Side-chain recognition between a nanobody and a Gulosibacter META domain protein

The target is a META domain-containing protein from Gulosibacter, and the binder is a nanobody of 112 residues.

Target sequence: MPRLPFVGRYVFSALAATAGFLFLTSCSAEEAAPVPSPHGFWGSEASDQPNLSFSGDTVHGTDGCNRLNGTWRHDVNDRIRFEEITSTRMHCDWVNTWLEELDTAVIHGDEMHVFNSSGVEIGTLTKN

Starting nanobody: EVQLVESGGGLVQAGGSLRLSCVASGITFSSYAMAWYRQPPGNERDWVATIKGGHTSYADSVKGRFTVSRDNAKNTLYLQMNSLEPEDTATYYCWDFDYDIWGQGTLVTVSS

Predicted structure:
Amino acid sequence: MPRLPFVGRYVFSALAATAGFLFLTSCSAEEAAPVPSPHGFWGSEASDQPNLSFSGDTVHGTDGCNRLNGTWRHDVNDRIRFEEITSTRMHCDWVNTWLEELDTAVIHGDEMHVFNSSGVEIGTLTKN
Amino acid sequence: EVQLVESGGGLVQAGGSLRLSCVASGITFSSYAMAWYRQPPGNERDWVATIKGGHTSYADSVKGRFTVSRDNAKNTLYLQMNSLEPEDTATYYCWDFDYDIWGQGTLVTVSS
């Protein structure tokens, strides 16, 4: 992006009448990168596999053992924050229930990287 | 519509046994995951036992005393409760994972 000064340093009087000088002061309008949306399904429907489904401001899914339900919102730096997540609080000794510790996530391509409340990445879910 | 109906609750003396049933109606139920929960008087609903695929698991407080099983041909989930204690007094609920639905509950009272 050129650093052309589109504001007030120049004399505009020369041709206000030429109306054709388009001041694109807003041409320095920054194109905001699209914030990735978590909407849709992440993970697997296979038995004992974790998944999350996002719709509106709600999230539902499983850690492979328990049903998870709650809400989500955008947080700083494109982070997804999970809120009020409830769990059916069962044990499945044969399942790695890592998703149960979810607190935040970030989307990178087709992968959702999930973090616990200590900020440690605990796993990933692939968009399906 | 799919419904779950529990039965088999009642009054039993400590050391006794009961078998609870949960019958699914409406359609053939999912065989993946079903569970028993219980709600003691004045308390929250607590997990008791799960059956999922060929696996079972139990809360520590009931392990060795309770057995969960199912008969898929009858769309029925069972909870065999042995060596009952007064602390097992609760309303017992069955739950289906795939439909995320609960039964109405059956009361078990264990007297000392």
């Amino acid at each position: 992006m050129p650093r052309l000064p589109f504001v007030g340093r120049y004399v505009f009087s020369a041709l206000a009448a030429t109306a054709g000088f388009l001041f694109l002061t807003s041409c320095s309008a920054e194109e905001a990168a699209p914030v990735p949306s978590p909407h849709g399904f992440w993970g697997s429907e296979a038995s004992d596999q974790p998944n999350l489904s996002f719709s509106g401001d709600t999230v539902h899914g499983t850690d492979g053992c328990n049903r998870l339900n709650g809400t989500w919102r955008h947080d700083v730096n494109d982070r997804i924050r999970f809120e009020e997540i409830t769990s059916t609080r069962m044990h499945c000794d044969w399942v790695n229930t890592w998703l149960e510790e979810l607190d935040t996530a970030v989307i990178h391509g087709d992968e959702m990287h999930v973090f616990n409340s200590s900020g440690v990445e605990i796993g990933t879910l692939t968009k399906n | 519509e799919v419904q779950l109906v529990e039965s088999g609750g009642g009054l039993v003396q400590a050391g006794g046994s009961l078998r609870l049933s949960c019958v699914a109606s409406g359609i053939t139920f999912s065989s993946y995951a079903m569970a028993w929960y219980r709600q003691p008087p004045g308390n929250e609903r607590d997990w008791v036992a799960t059956i999922k695929g060929g696996h079972t698991s139990y809360a520590d407080s009931v392990k060795g005393r309770f057995t969960v099983s199912r008969d898929n041909a009858k769309n029925t989930l069972y909870l065999q409760m042995n060596s009952l204690e007064p602390e097992d007094t609760a309303t017992y609920y069955c739950w289906d994972f795939d439909y995320d639905i609960w039964g109405q509950g059956t009361l078990v009272t264990v007297s000392s």

Numbering runs sequentially along each chain, not by an antibody scheme. All structures and changes in binding described here are computed, and none is measured.

The target's site combines the strand residues Thr62, Arg67 and Asn69 with loops bearing Ser47 and Asp48, Gly64 to Asn66, and Thr88 to Trp94. At the start, the binder's CDR3 lies against target Arg67, and its CDR2 reaches the loops. Binder framework residues Tyr37 and Trp47 meet the stretch from target Thr88 to His91.

1. The first mutant combines S57F and D98W. Binder Ser57, in CDR2, hydrogen-bonds to the backbone of target His91, while binder Asp98, in CDR3, only grazes target Arg67. The model indicates severely impaired binding. No reliable pose emerges. Either aromatic ring could crowd a space that held a small polar group, but their effects cannot be separated.

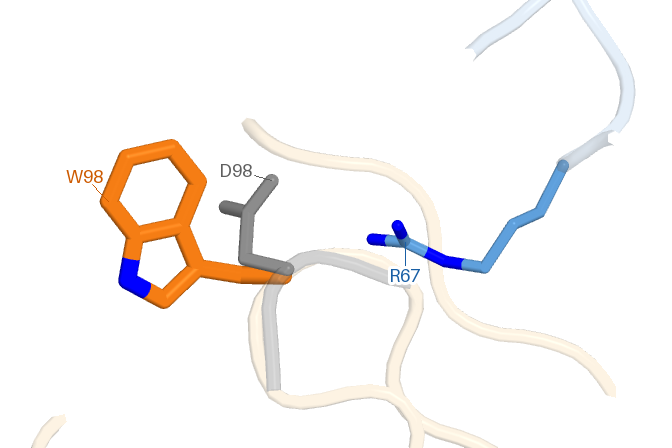
D98W beside target Arg67, with the mutant laid onto the earlier design's pose, the old side chain gray, the new one orange and target residues blue. Each close-up shows one of several predicted models, with close polar atoms joined by dashes; some don't hold up in repeat predictions, and the text doesn't count them.

2. K52N is paired with D98Q. Binder Lys52, in CDR2, forms a salt bridge with target Asp48, hydrogen-bonds to the backbone of target Gly64 and rests against target Trp94; binder Asp98 is marginal to the interface. The predicted interaction is far poorer than that of the running best. The mutant cannot be placed with confidence. Asparagine lacks lysine's charge and reach, a plausible cause, although D98Q may contribute.

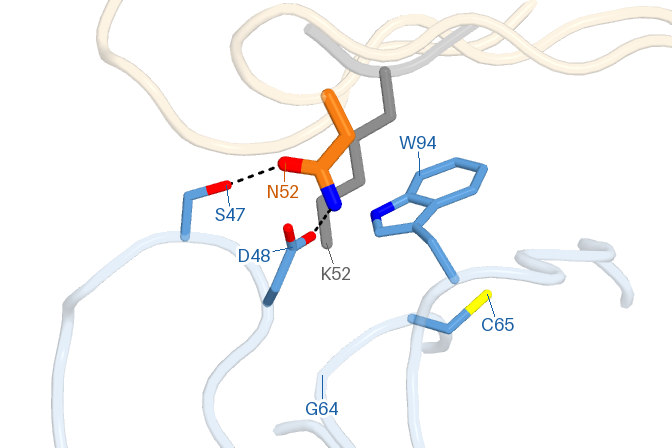
K52N near target Ser47, Asp48, Gly64, Cys65 and Trp94.

3. F97I and D100Y both alter CDR3. Binder Phe97 lies against target Thr62 and Arg67, with a hydrogen bond from its own backbone to Arg67, which binder Asp100 also touches. With these mutations, the complex is expected to form much less readily. The model settles on no arrangement. A flat ring and a negative charge both suit arginine, and losing either could be responsible.

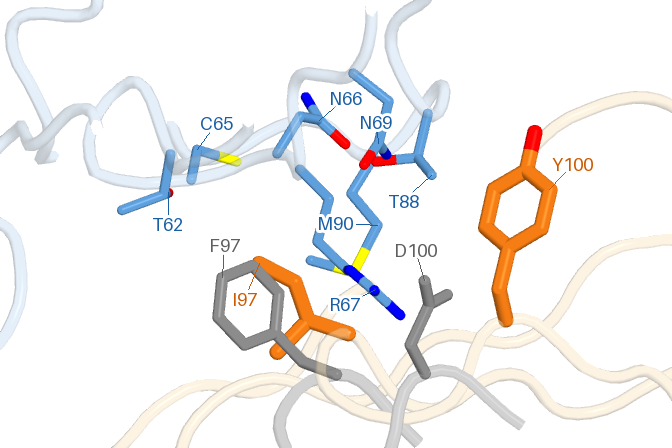
F97I and D100Y among target Thr62, Arg67, Asn69 and their neighbours.

4. Consider F97W alone, which enlarges the binder ring resting on target Thr62 and Arg67. It is predicted to help binding, and this mutant becomes the running best. Trp97 keeps the old contacts and extends to target Cys65 and Asn66, although binder Trp95 loses touch with target Met90. The broader indole probably covers more of the surface while still offering arginine an aromatic face.

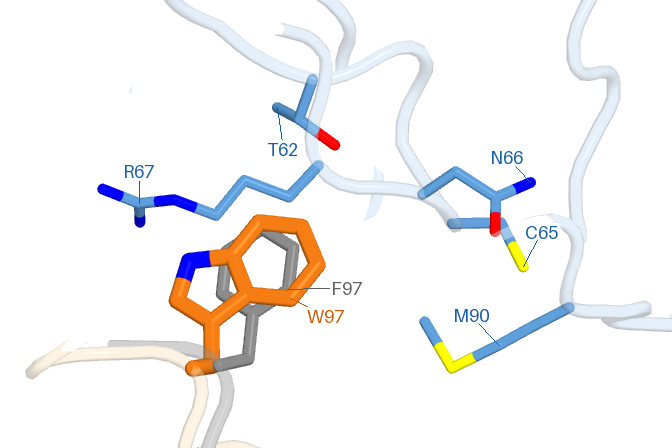
F97W with target Thr62, Cys65, Asn66, Arg67 and Met90.

5. K52H replaces the binder lysine that links target Asp48, Gly64 and Trp94. The computed result is greatly weakened binding. No dependable pose is found, and this time the change at position 52 alone accounts for it. Histidine is shorter and mostly neutral at physiological pH, so it probably cannot pair with the carboxylate and reach the backbone as lysine does.

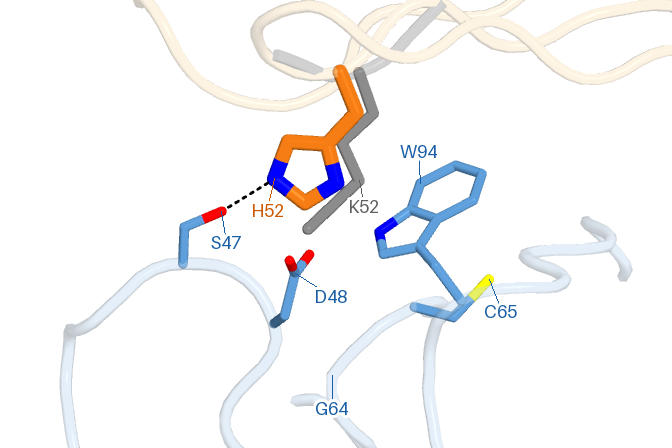
K52H near target Asp48, Gly64 and Trp94.

6. H55R comes with W97R. Binder His55, in CDR2, leans on target Trp94, and binder Trp97 spans target Thr62 and Cys65 to Arg67. The modelled interaction falls well below that of the running best. Its geometry is uncertain. Arginine at 97 would set a positive charge beside target Arg67, which may be unfavourable, but the share due to H55R is unknown.

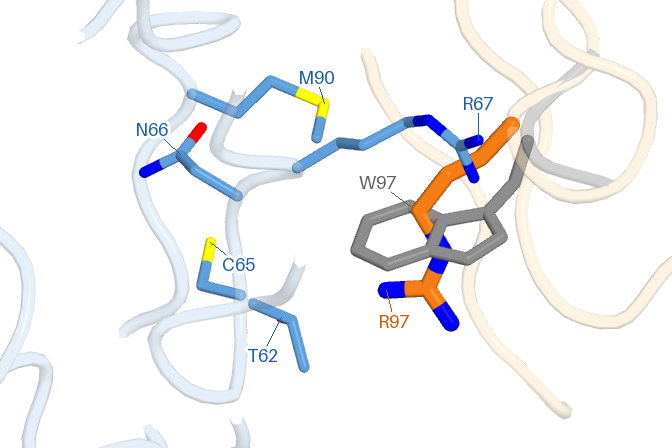
W97R laid onto the earlier design's pose, near target Thr62, Cys65, Asn66 and Arg67.

7. W97S and D100E change binder residues that both touch target Arg67: Trp97 lies against it, and Asp100 forms a salt bridge with it in the running best. The resulting complex is predicted to form far less readily. No convincing pose remains. Glutamate conserves the charge whereas serine gives up the whole ring, making W97S the likelier cause, though it is not tested alone.

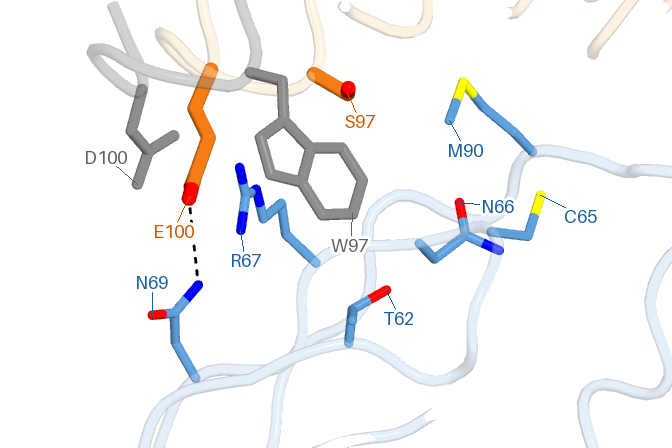
W97S and D100E around target Thr62, Arg67 and Asn69.

8. Take S57N, at the binder serine that hydrogen-bonds to the backbone of target His91. It is expected to hurt binding badly. The model offers no trustworthy placement. Asparagine can also form hydrogen bonds, so polarity seems insufficient here; its larger amide may not fit so close to the target's main chain.

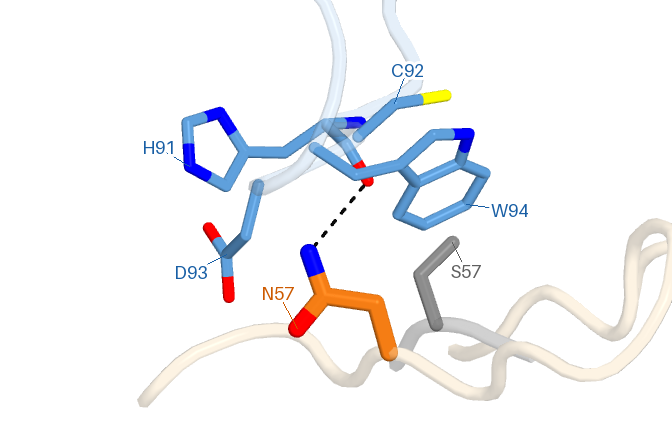
S57N beside target His91, Cys92, Asp93 and Trp94.

9. S57R exchanges the same binder serine, bonded to target His91, for a long, positive side chain. The prediction is sharply impaired binding. Again the pose is unresolved. Target Asp93 offers a negative charge nearby, but any attraction apparently fails to offset the added bulk.

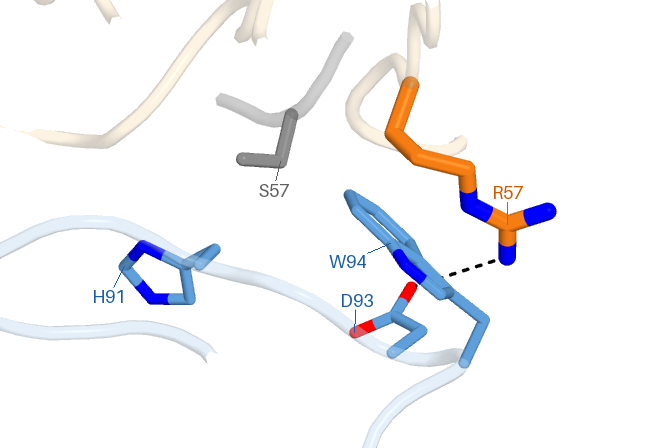
S57R beside target His91, Asp93 and Trp94.

10. T50V is combined with D100E. Binder Thr50, in CDR2, touches target Met90, and binder Asp100 pairs with target Arg67. The predicted interaction is better than that of the running best, and both mutations are carried forward alongside F97W. Val50 stays on Met90, which binder Tyr37 now contacts too. Glu100 retains the salt bridge and adds a hydrogen bond to target Asn69. Binder Trp97 trades its packing against target Cys65 and Asn66 for a hydrogen bond to the Cys65 backbone. Valine's nonpolar surface plausibly suits methionine, and glutamate has extra reach, but neither can be credited separately.

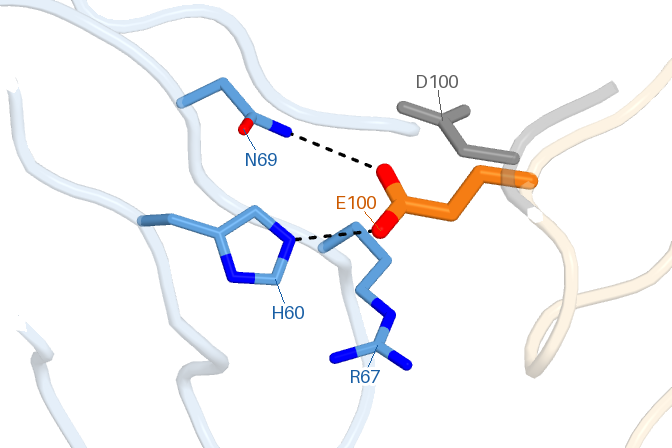
D100E with target His60, Arg67 and Asn69.

11. T56S removes a methyl group from binder Thr56, a CDR2 residue that just brushes target Trp94. The complex is expected to form about as readily, and the running best keeps threonine. Ser56 makes the same faint contact, suggesting that the methyl contributes little.

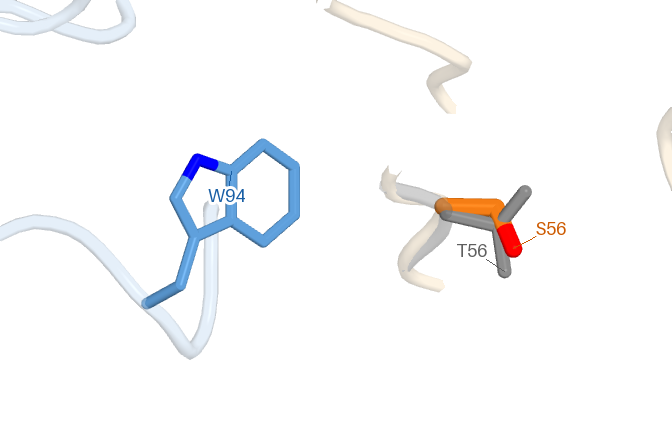
T56S near target Trp94.

12. Consider W97L. Binder Trp97 rests on target Thr62 and Arg67, and hydrogen-bonds to Arg67 and the backbone of target Cys65. The mutation is predicted to hurt binding greatly. Leu97 retains only packing against Arg67. In addition, binder Trp95 loses that arginine, and binder Glu100 loses its bond to target Asn69. Hydrophobicity alone seems inadequate: a flat ring probably both covers this patch and helps to position its neighbours.

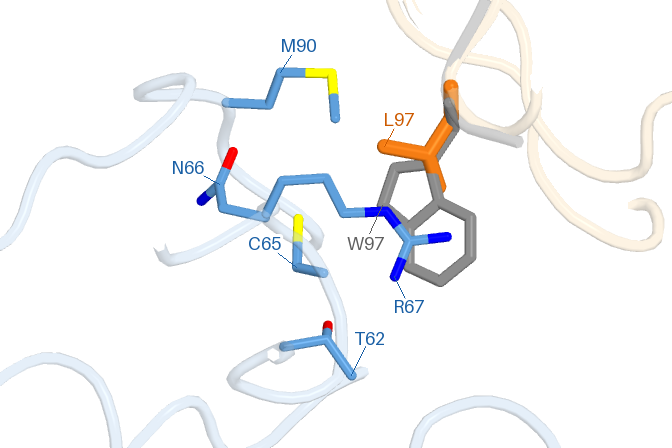
W97L with target Thr62, Cys65, Asn66, Arg67 and Met90.

13. S57G removes the binder side chain that bonds to the backbone of target His91. The model indicates essentially unaltered binding, and serine is retained. Gly57 scarcely touches target His91 and Trp94, and binder Tyr37 loses contact with target Met90. The hydrogen bond thus appears dispensable, which points to size as the reason larger residues fare poorly here.

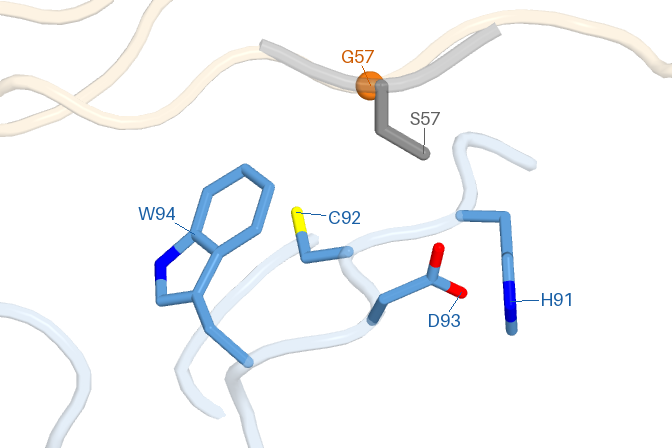
S57G beside target His91, Cys92, Asp93 and Trp94.

14. V50W puts an indole where binder Val50 meets target Met90. The computed interaction is much poorer than that of the running best. No credible pose is obtained. Threonine and valine are similar in size and both fit, so tryptophan probably overfills the space against this loop.

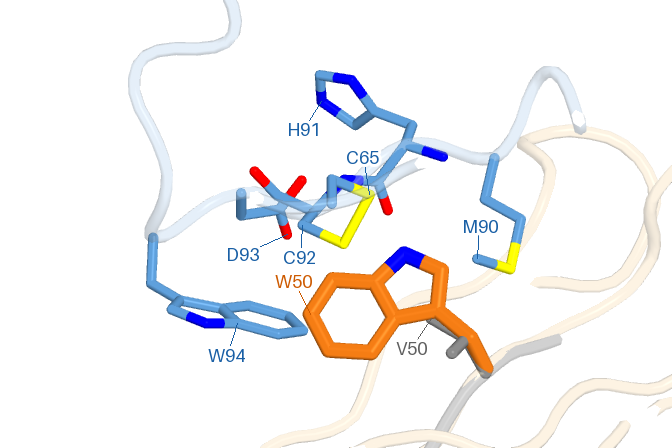
V50W laid onto the earlier design's pose, near target Cys65 and Met90 to Trp94.

15. S57K substitutes a flexible, positive chain for the binder serine bonded to target His91. With it, the complex is predicted to form much less readily. The binder has no well-defined placement. Flexibility apparently does not compensate for length at a position that seems short of room.

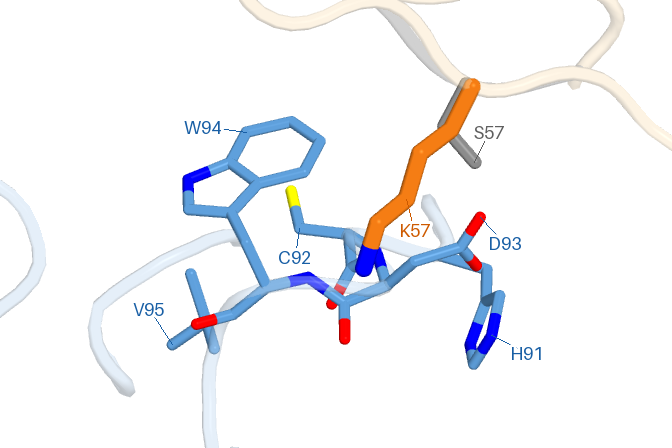
S57K laid onto the earlier design's pose, near target His91 to Val95.

16. Take S57R again, now in a binder carrying Val50 and Glu100, where Ser57 still bonds to the backbone of target His91. It is expected to hurt binding severely. As before, no secure pose results, suggesting that the intervening mutations have made no room for arginine.

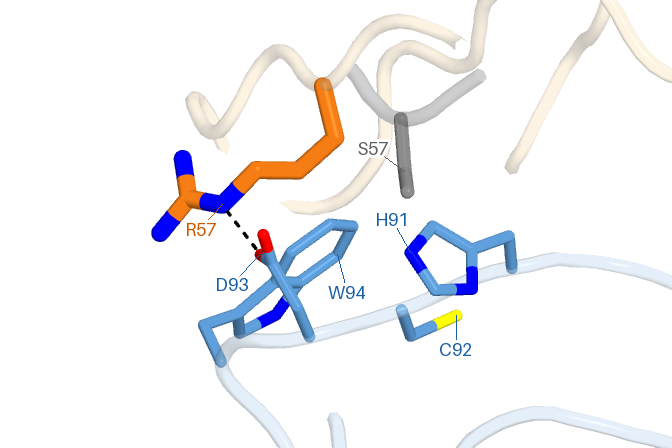
S57R beside target His91, Cys92, Asp93 and Trp94.

The best design overall is mutant 10, carrying T50V, F97W and D100E. It is predicted to bind far better than the starting nanobody, although its modelled interface is only moderately confident.

Final nanobody: EVQLVESGGGLVQAGGSLRLSCVASGITFSSYAMAWYRQPPGNERDWVAVIKGGHTSYADSVKGRFTVSRDNAKNTLYLQMNSLEPEDTATYYCWDWDYEIWGQGTLVTVSS

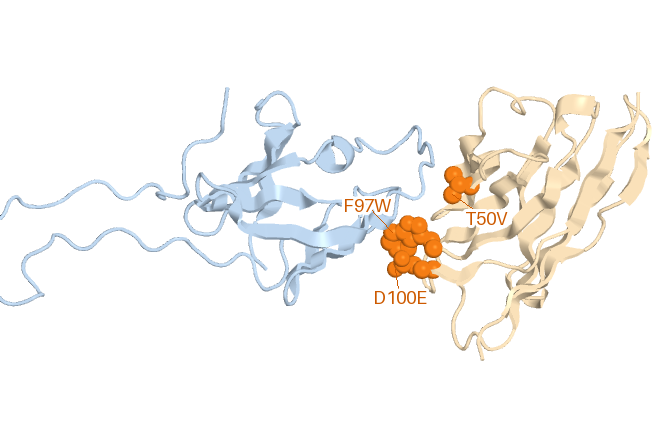
The whole final complex, with the target pale blue, the binder pale orange and the side chains that differ from the start as orange spheres.

Around target Arg67, the predictions favour an aromatic residue at binder position 97, with tryptophan preferred to phenylalanine. They also support an acid at binder position 100, where glutamate reaches target Asn69 as well. At target Asp48, Gly64 and Trp94, they favour keeping binder Lys52, with its length and charge. Against the target loop from Met90 to Trp94, they favour compact binder residues: valine at 50, whose benefit is seen only together with Glu100, and serine or glycine at 57. Binder position 56 accepts threonine or serine.

Other contacts complete the modelled interface but are never tested individually. Binder Tyr37, Trp47 and Trp95 cover the target stretch from Thr88 to His91, and binder His55 meets target Trp94. Binder Tyr32 bonds to target Asp48, while binder Asp46 and the backbone of binder Arg45 engage target Arg89.

The predictions argue against giving up the ring at binder position 97, shortening and neutralizing the side chain at 52, placing a bulky ring at 50, or putting anything larger than serine at 57.